# Shaping a minibinder for a Streptomyces anti-sigma factor antagonist

The target is an anti-sigma factor antagonist from Streptomyces.

Target sequence: MLRAHVRHADTAVVRLPTEVDYGNAPDIGARCEDLIKEGCGTLVLDASEVQYLDSSGVSMIITLSRALDHHAGTLRLAALSDHYQQVWRLLGLDTLLPVVPTVHAALDGRVTGTCADTADSLDHA

Starting binder: SEAEEAFRIFFNVARDLVRTGVPEEDLEDFPRSLKRIAKMNPAQMLRSARRVKAEALRNAAARQ

Backbone model:
């Protein structure tokens, strides 16, 4: 049983789906905002599976970054494809939303368990 | 809003440029910096975005 690592480590990792667009960005954003409200100080967005991203998805990520700044937290965007990193550079977004190469780098060498949950009952791992 | 539509257009053009390999220097009005965009009001952003989109379409057609 996993420990409540989000509460202990102050970090939540959210894996983004293959497509992040106008159809799902509001729902993803709302879920992440709930994590922020629950006390997440560092939010890592794992973009390793993302194959399609539209402007709604980018706007959602920017909104989350601003929300975390307001709560003295940090957003880290990890493993964005080379294709979208080039788009980032063309738009000048690379300074606003820096991309780290891996989730491991986003955690600064720390490894969390499975996805965060609200339970604080663990026995191993 | 005009700023939101402008961003959508800029994002879509940038994504298409990366996909097709068209050099950005072929698009005179394409903004590379948020500082340049931040100096524009929303109507200026939208006009600029539309010019960049039109220029990208012309360049794609000329390359055919």
């Amino acid at each position: 049983m996993l420990r409540a690592h989000v509460r202990h480590a102050d970090t939540a990792v959210v894996r983004l789906p293959t497509e992040v667009d106008y159809g799902n960005a509001p729902d993803i954003g709302a879920r992440c905002e709930d994590l922020i409200k629950e006390g997440c100080g560092t939010l890592v967005l794992d973009a390793s599976e993302v194959q399609y991203l539209d402007s709604s998805g980018v706007s959602m990520i920017i909104t989350l970054s601003r929300a975390l700044d307001h709560h003295a937290g940090t957003l880290r965007l990890a493993a964005l494809s080379d294709h979208y990193q080039q788009v980032w550079r063309l738009l000048g977004l690379d300074t606003l939303l820096p991309v780290v190469p891996t989730v491991h780098a986003a955690l600064d060498g720390r490894v969390t368990g499975t996805c965060a949950d609200t339970a604080d009952s663990l026995d191993h791992a | 809003s005009e700023a939101e539509e402008a961003f959508r257009i800029f994002f879509n053009v940038a994504r298409d440029l990366v996909r097709t390999g068209v050099p950005e220097e072929d698009l005179e009005d394409f903004p590379r910096s948020l500082k340049r965009i931040a100096k524009m009001n929303p109507a200026q952003m939208l006009r600029s975005a539309r010019r960049v989109k039109a220029e990208a379409l012309r360049n794609a057609a000329a390359r055919q």

Every structure and binding outcome here is a computational estimate, with nothing measured experimentally.

## Arg8Glu, Ala14Phe

Q: What happens with glutamate in place of Arg8 and phenylalanine in place of Ala14, in the binder's first helix?

A: Computed binding goes down. Originally, Arg8 rests against target Ser55, and Ala14 against target Leu90 and Leu91. This candidate cannot be placed reliably; perhaps the ring crowds those leucines.

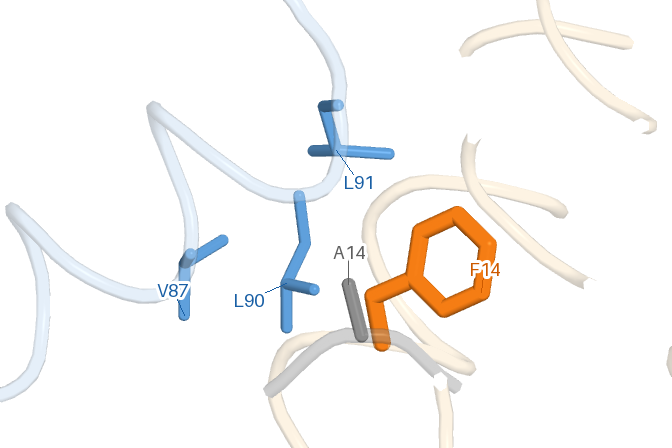
Phenylalanine in place of Ala14 near target Val87, Leu90 and Leu91, with the old side chain gray, the new orange and target residues blue. Each close-up shows one of several predicted models, with close polar atoms joined by dashes; the text counts only contacts that most of the models share.

## Val18Asn, Glu24Phe

Q: What about asparagine in place of Val18 and phenylalanine in place of Glu24?

A: Predicted affinity is lower, with no dependable pose. In the starting design, Val18 meets target His83, Gln86 and Val87, while second-helix Glu24 meets target Leu90. Either substitution could disturb that fit.

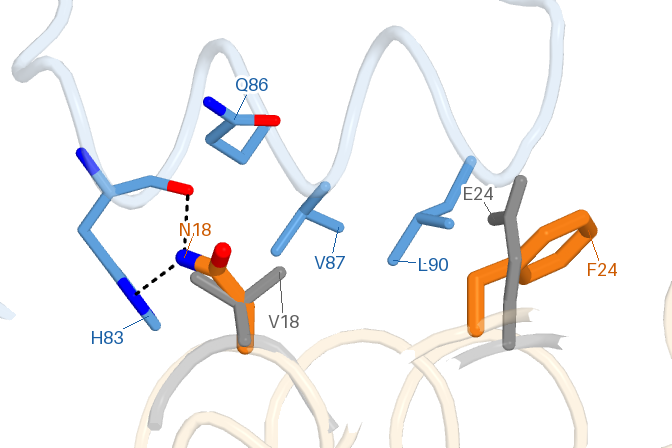
Binder Asn18 and Phe24 with target His83, Gln86, Val87 and Leu90.

## Ala38Ser, Met45Lys

Q: How do serine in place of Ala38 and lysine in place of Met45 fare, in the second and third helices?

A: Computed binding goes up sharply, making this the current lead. Neither position contacts the target steadily, before or after. Elsewhere, binder Glu24 gains a salt bridge to target Arg89, suggesting an indirect benefit.

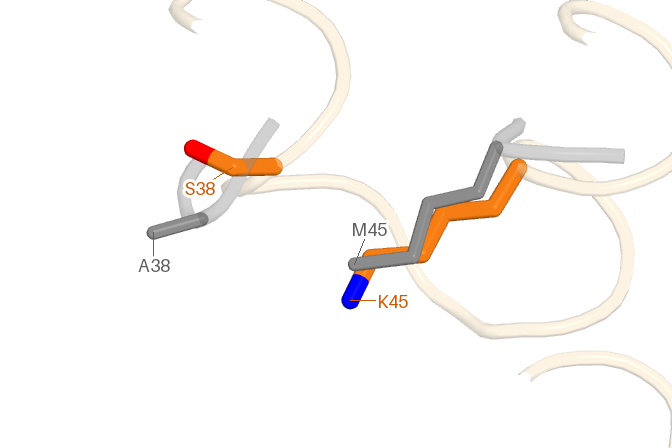
Binder Ser38 and Lys45, with no target residue close enough to draw.

## Phe7Asn, Ala14Gly

Q: What follows from asparagine in place of Phe7 and glycine in place of Ala14?

A: A much weaker binder is expected, and its placement is uncertain. It gives up the ring that lay against target Ser55 and Val58, and the methyl group facing target Leu90 and Leu91. Glycine may also loosen the helix.

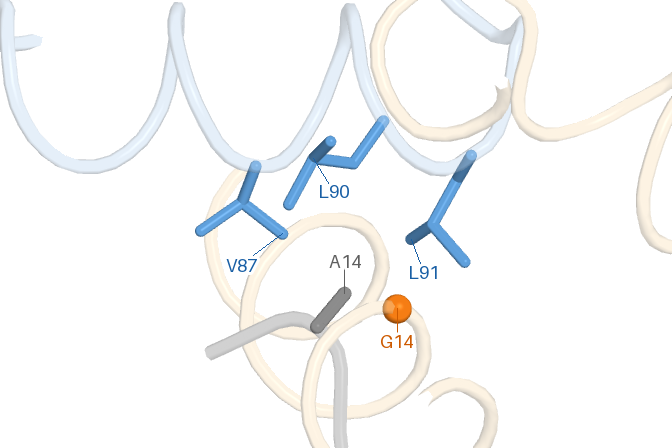
Glycine in place of Ala14, overlaid on the earlier pose, near target Val87, Leu90 and Leu91.

## Val18Tyr, Arg19His

Q: And tyrosine in place of Val18, with histidine in place of Arg19?

A: Predicted affinity is far lower. Both original residues touch target His83, and Val18 also meets target Gln86 and Val87. Tyrosine may be too bulky there, though no trustworthy pose shows this.

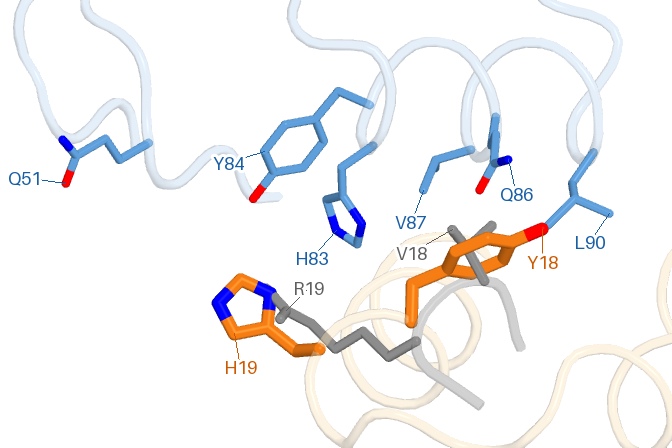
Binder Tyr18 and His19 near target His83, Gln86 and Val87.

## Leu17Phe, Arg19His

Q: What does phenylalanine in place of Leu17 do alongside histidine in place of Arg19?

A: Computed binding goes down. Phe17 presses on target Leu90, which leucine only grazed, but His19 retains little of arginine's contact with target His83. That loss may outweigh the added packing.

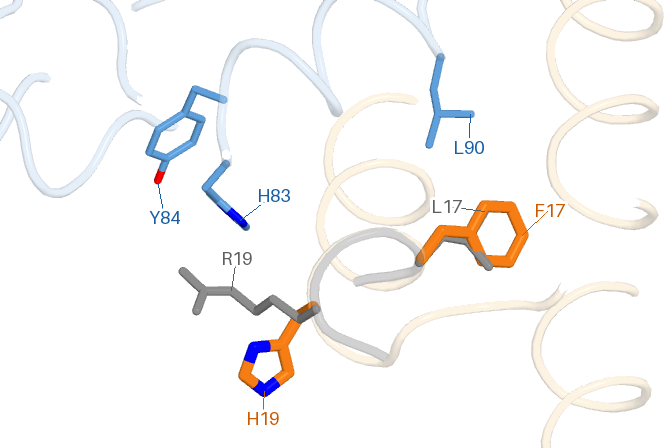
Binder Phe17 and His19 with target His83, Tyr84 and Leu90.

## Arg8Val, Leu17Val

Q: How about valine in place of both Arg8 and Leu17?

A: This is expected to be a far weaker binder. Val17 improves contact with target Leu90, while Val8 scarcely reaches target Ser55. Despite some new packing elsewhere, binder Glu24 loses its bridge to target Arg89 and binder Leu27 leaves target Leu90, which may explain the drop.

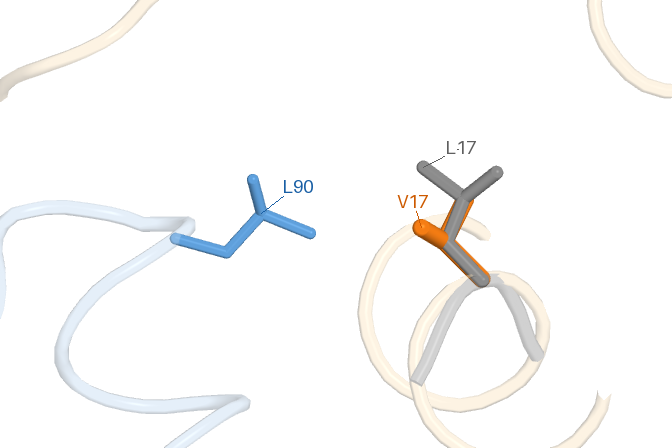
Valine in place of Leu17 beside target Leu90.

## Phe11Ile, Arg19Ile, Glu24Lys

Q: What comes of isoleucine in place of both Phe11 and Arg19, plus lysine in place of Glu24?

A: Computed binding goes down steeply, and no reliable pose emerges. In the current lead, Phe11 spans target Leu53, Asp54, Ser55, Val58, Val87 and Leu91, and Arg19 meets target His83. Isoleucine probably covers less, while Lys24 would be expected to repel target Arg89.

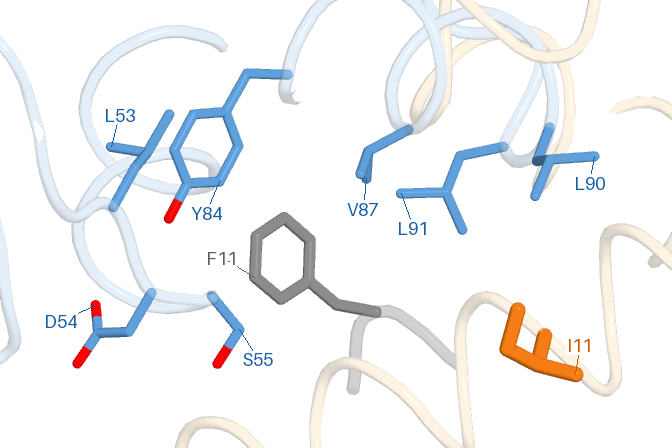
Isoleucine in place of Phe11, overlaid on the earlier pose, near target Leu53, Ser55, Val87 and Leu91.

## Arg15Asp, Asp26Glu, Leu34Val

Q: Where do aspartate in place of Arg15, glutamate in place of Asp26 and valine in place of Leu34 take us?

A: Predicted affinity is higher, and all three enter the current lead. Arg15 hydrogen-bonded to target Tyr52 and lay against target Tyr84 and Val87; Asp15 instead hydrogen-bonds to target His83, a suitable partner for a carboxylate. Position 26 still has no steady contact, Val34 stays on target Leu91, and binder Phe7 now reaches that leucine too. No single substitution can take the credit.

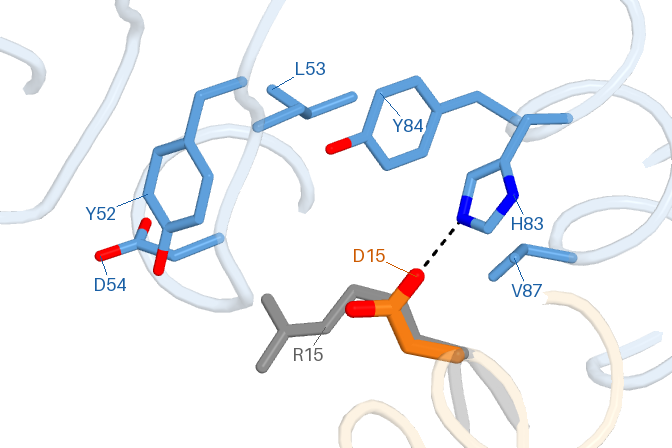
Aspartate in place of Arg15 near target Tyr52, His83, Tyr84 and Val87.

## Phe7Leu, Phe10Tyr

Q: What would you expect from leucine in place of Phe7 and tyrosine in place of Phe10?

A: Computed binding goes down. Position 7 trades target Ser55, Val58 and Leu91 for Ser59, while position 10 still skims target Leu91. The cost may lie elsewhere: binder Glu24 loses its salt bridge, and binder Pro31 leaves target Leu90.

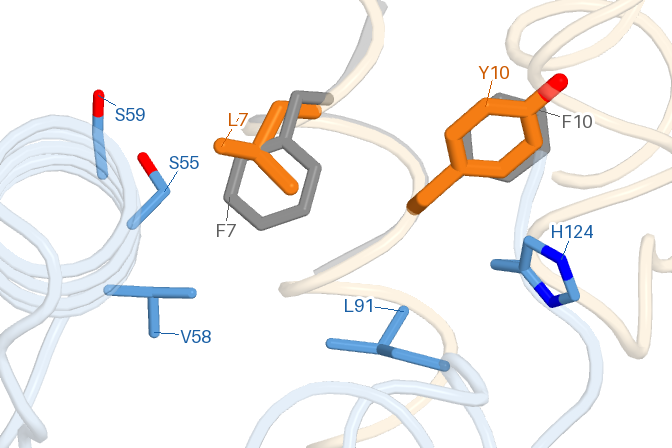
Binder Leu7 and Tyr10 near target Ser55, Val58, Ser59 and Leu91.

## Glu4Thr, Phe7Arg

Q: And from threonine in place of Glu4 and arginine in place of Phe7?

A: Predicted affinity is about the same, so the current lead stays. Position 4 has no steady contact either way, and Arg7 merely brushes target Ser55 and Ser59. The contacts do not explain why losing the ring is tolerated.

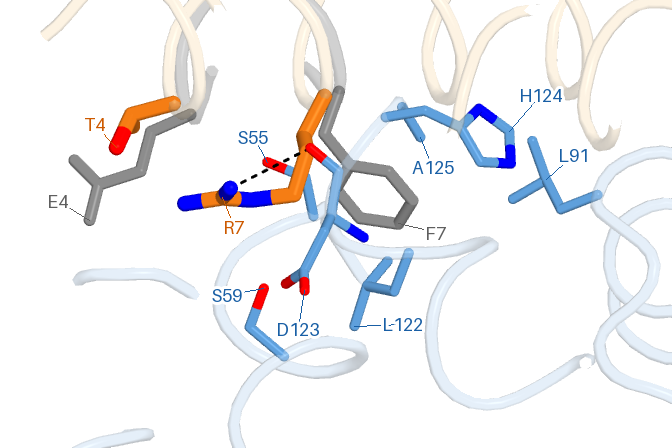
Binder Thr4 and Arg7 with target Ser55, Ser59, Leu91 and His124.

## Phe10Leu, Ala14Pro

Q: How does the binder respond to leucine in place of Phe10 and proline in place of Ala14?

A: It is expected to be much weaker, with no settled pose. Phe10 only grazed target Leu91, whereas Ala14 nestled against target Leu90 and Leu91. Proline, lacking a backbone amide hydrogen, plausibly distorts the helix there.

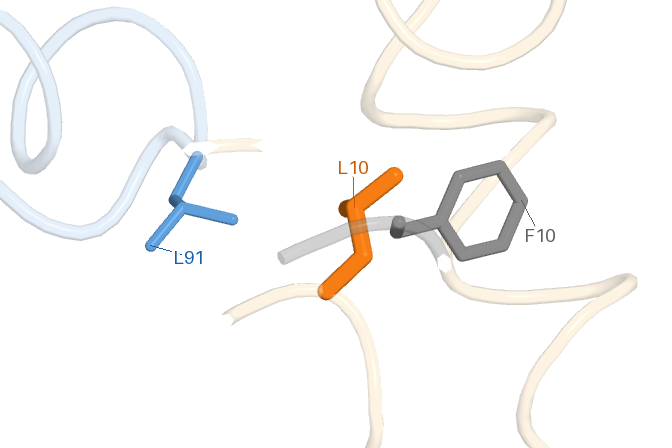
Leucine in place of Phe10 beside target Leu91.

## Ala3Trp, Lys45Gln

Q: What about tryptophan in place of Ala3 and glutamine in place of Lys45?

A: Computed binding holds roughly steady, and neither is kept. Trp3 gains a faint contact with target Ser59, while position 45 loses one with target His124. Both appear peripheral.

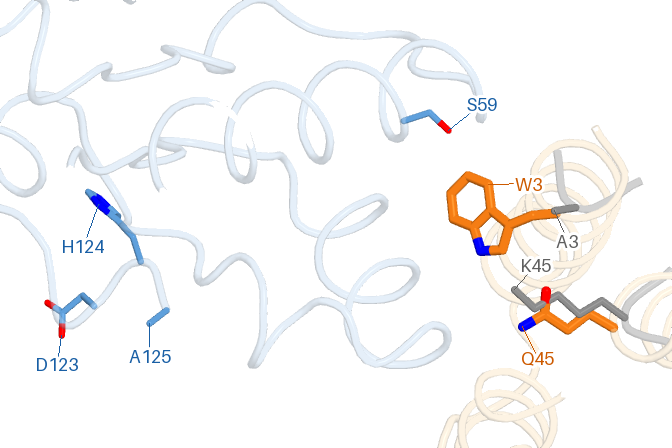
Binder Trp3 and Gln45 with target Ser59 and His124.

## Phe10Leu, Leu27Lys

Q: What happens when leucine in place of Phe10 accompanies lysine in place of Leu27?

A: Computed binding goes up, and this candidate becomes the current lead. Position 10 still grazes target Leu91 and position 27 still lies against target Leu90, so the contacts leave the gain unexplained. Leu10's presence here does point toward proline as the earlier problem.

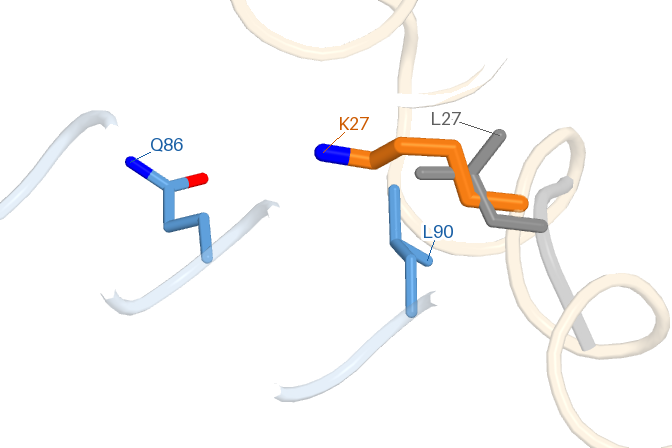
Lysine in place of Leu27 near target Gln86 and Leu90.

## Arg8Glu, Phe11Ile

Q: How do glutamate in place of Arg8 and isoleucine in place of Phe11 fare?

A: Predicted affinity is much lower. Ile11 keeps target Ser55, Val58 and Leu91 but loses Leu53, Asp54 and Val87, apparently unable to match the ring's reach. Glu8 hardly meets target Ser55, and binder Phe7 exchanges that serine for target Ile62.

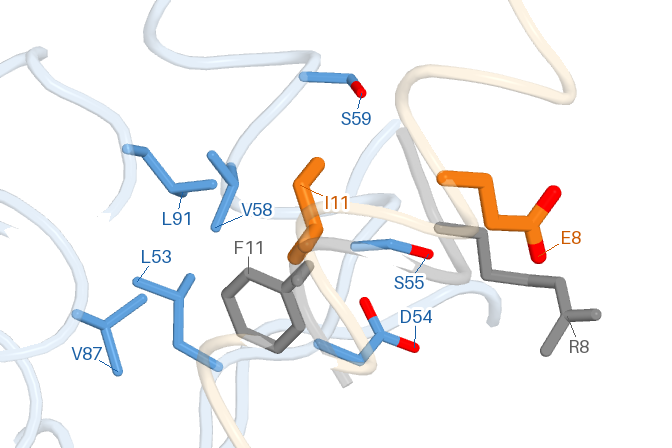
Binder Glu8 and Ile11 near target Leu53, Ser55, Val58 and Val87.

## Arg8Gly, Phe11Ile

Q: And with glycine in place of Arg8 beside isoleucine in place of Phe11?

A: Again, a far weaker binder is expected, although binder Leu17 gains contact with target Leu90. Ile11 sheds the same partners, and Gly8 only skims target Ser55. Isoleucine is the common suspect, but it is never tested alone.

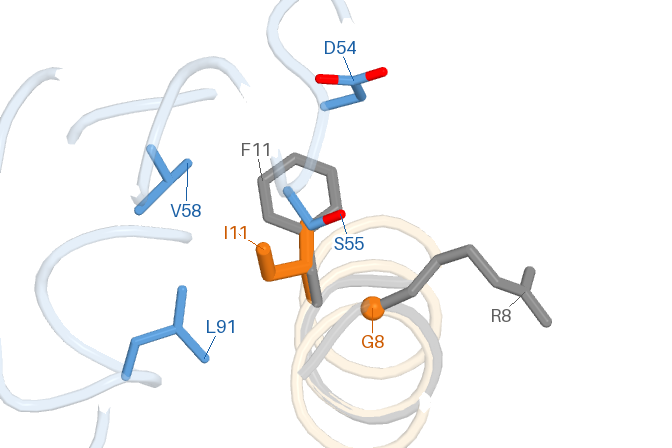
Binder Gly8 and Ile11 near target Asp54, Ser55, Val58 and Leu91, with the old binder overlaid on the new pose.

## Val18Asn, Phe30Tyr, Val34Leu

Q: What results from asparagine in place of Val18, tyrosine in place of Phe30 and leucine in place of Val34?

A: Computed binding goes down sharply. Asn18 hydrogen-bonds to the side chain and backbone of target His83 but loses target Val87. Positions 30 and 34 keep target Leu90 and Leu91, respectively. The new bonds may not repay the cost of stripping water from an amide and losing hydrophobic packing.

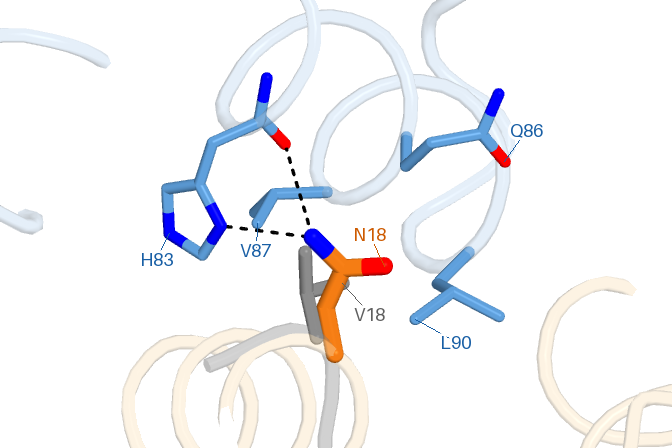
Asparagine in place of Val18 near target His83, Gln86, Val87 and Leu90.

## Asp15Ile, Pro31Leu

Q: What do isoleucine in place of Asp15 and leucine in place of Pro31 do?

A: Predicted affinity is essentially unchanged, and the current lead stands. Position 15 swaps its hydrogen bond to target His83 for packing against target Tyr84 and Val87. Position 31 swaps firm contact with target Leu90 for light touches along target Arg89 to Gly92. With some added packing elsewhere, gains and losses may cancel.

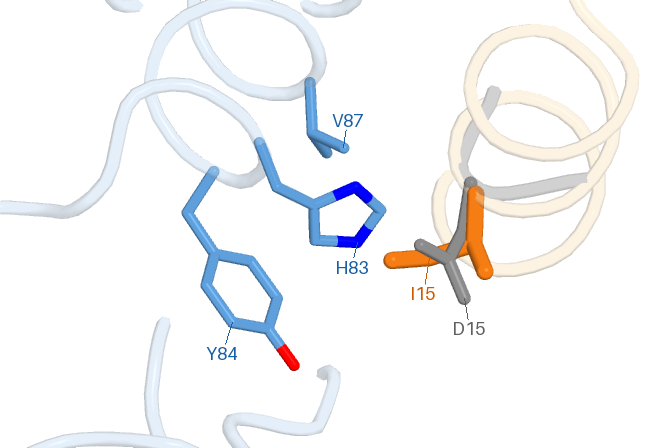
Isoleucine in place of Asp15 near target His83, Tyr84 and Val87, with the old binder overlaid on the new pose.

## What the predictions favor

The best candidate carries Leu10, Asp15, Glu26, Lys27, Val34, Ser38 and Lys45, and is expected to be a far stronger binder than the start.

Its sequence: SEAEEAFRILFNVADDLVRTGVPEEEKEDFPRSVKRISKMNPAQKLRSARRVKAEALRNAAARQ

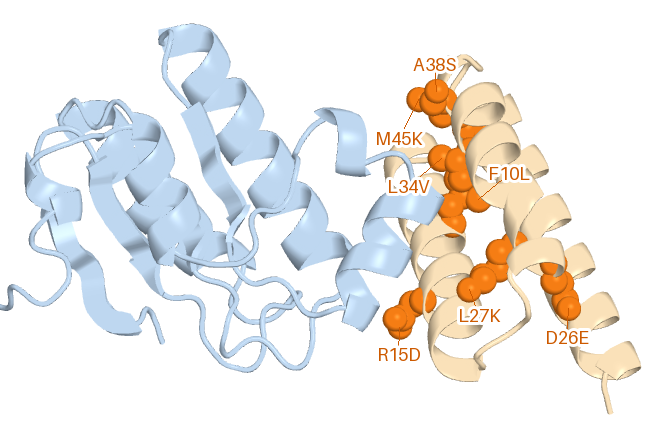
The final complex, with the target pale blue, the binder pale orange and side chains that differ from the start as orange spheres.

The predictions favor hydrophobic cover for target Val58, Val87, Leu90 and Leu91. The binder's first helix supplies a broad ring at Phe11, a small helix-friendly residue at Ala14 and a compact nonpolar one at Val18. From its second helix, Lys27, Phe30 and Pro31 lay carbon surfaces against target Leu90, and Val34 against target Leu91.

Around this core, they favor binder Glu24 pairing with target Arg89, and binder Arg8 reaching target Ser55. Binder positions 7 and 15 seem more adaptable: candidates with Arg7 or Ile15 match those with Phe7 and Asp15.

Because substitutions always come in groups, individual preferences are inferred. The predictions argue against isoleucine at binder position 11, against bulk, glycine or proline at 14, against asparagine or tyrosine at 18, and against losing the salt bridge at 24.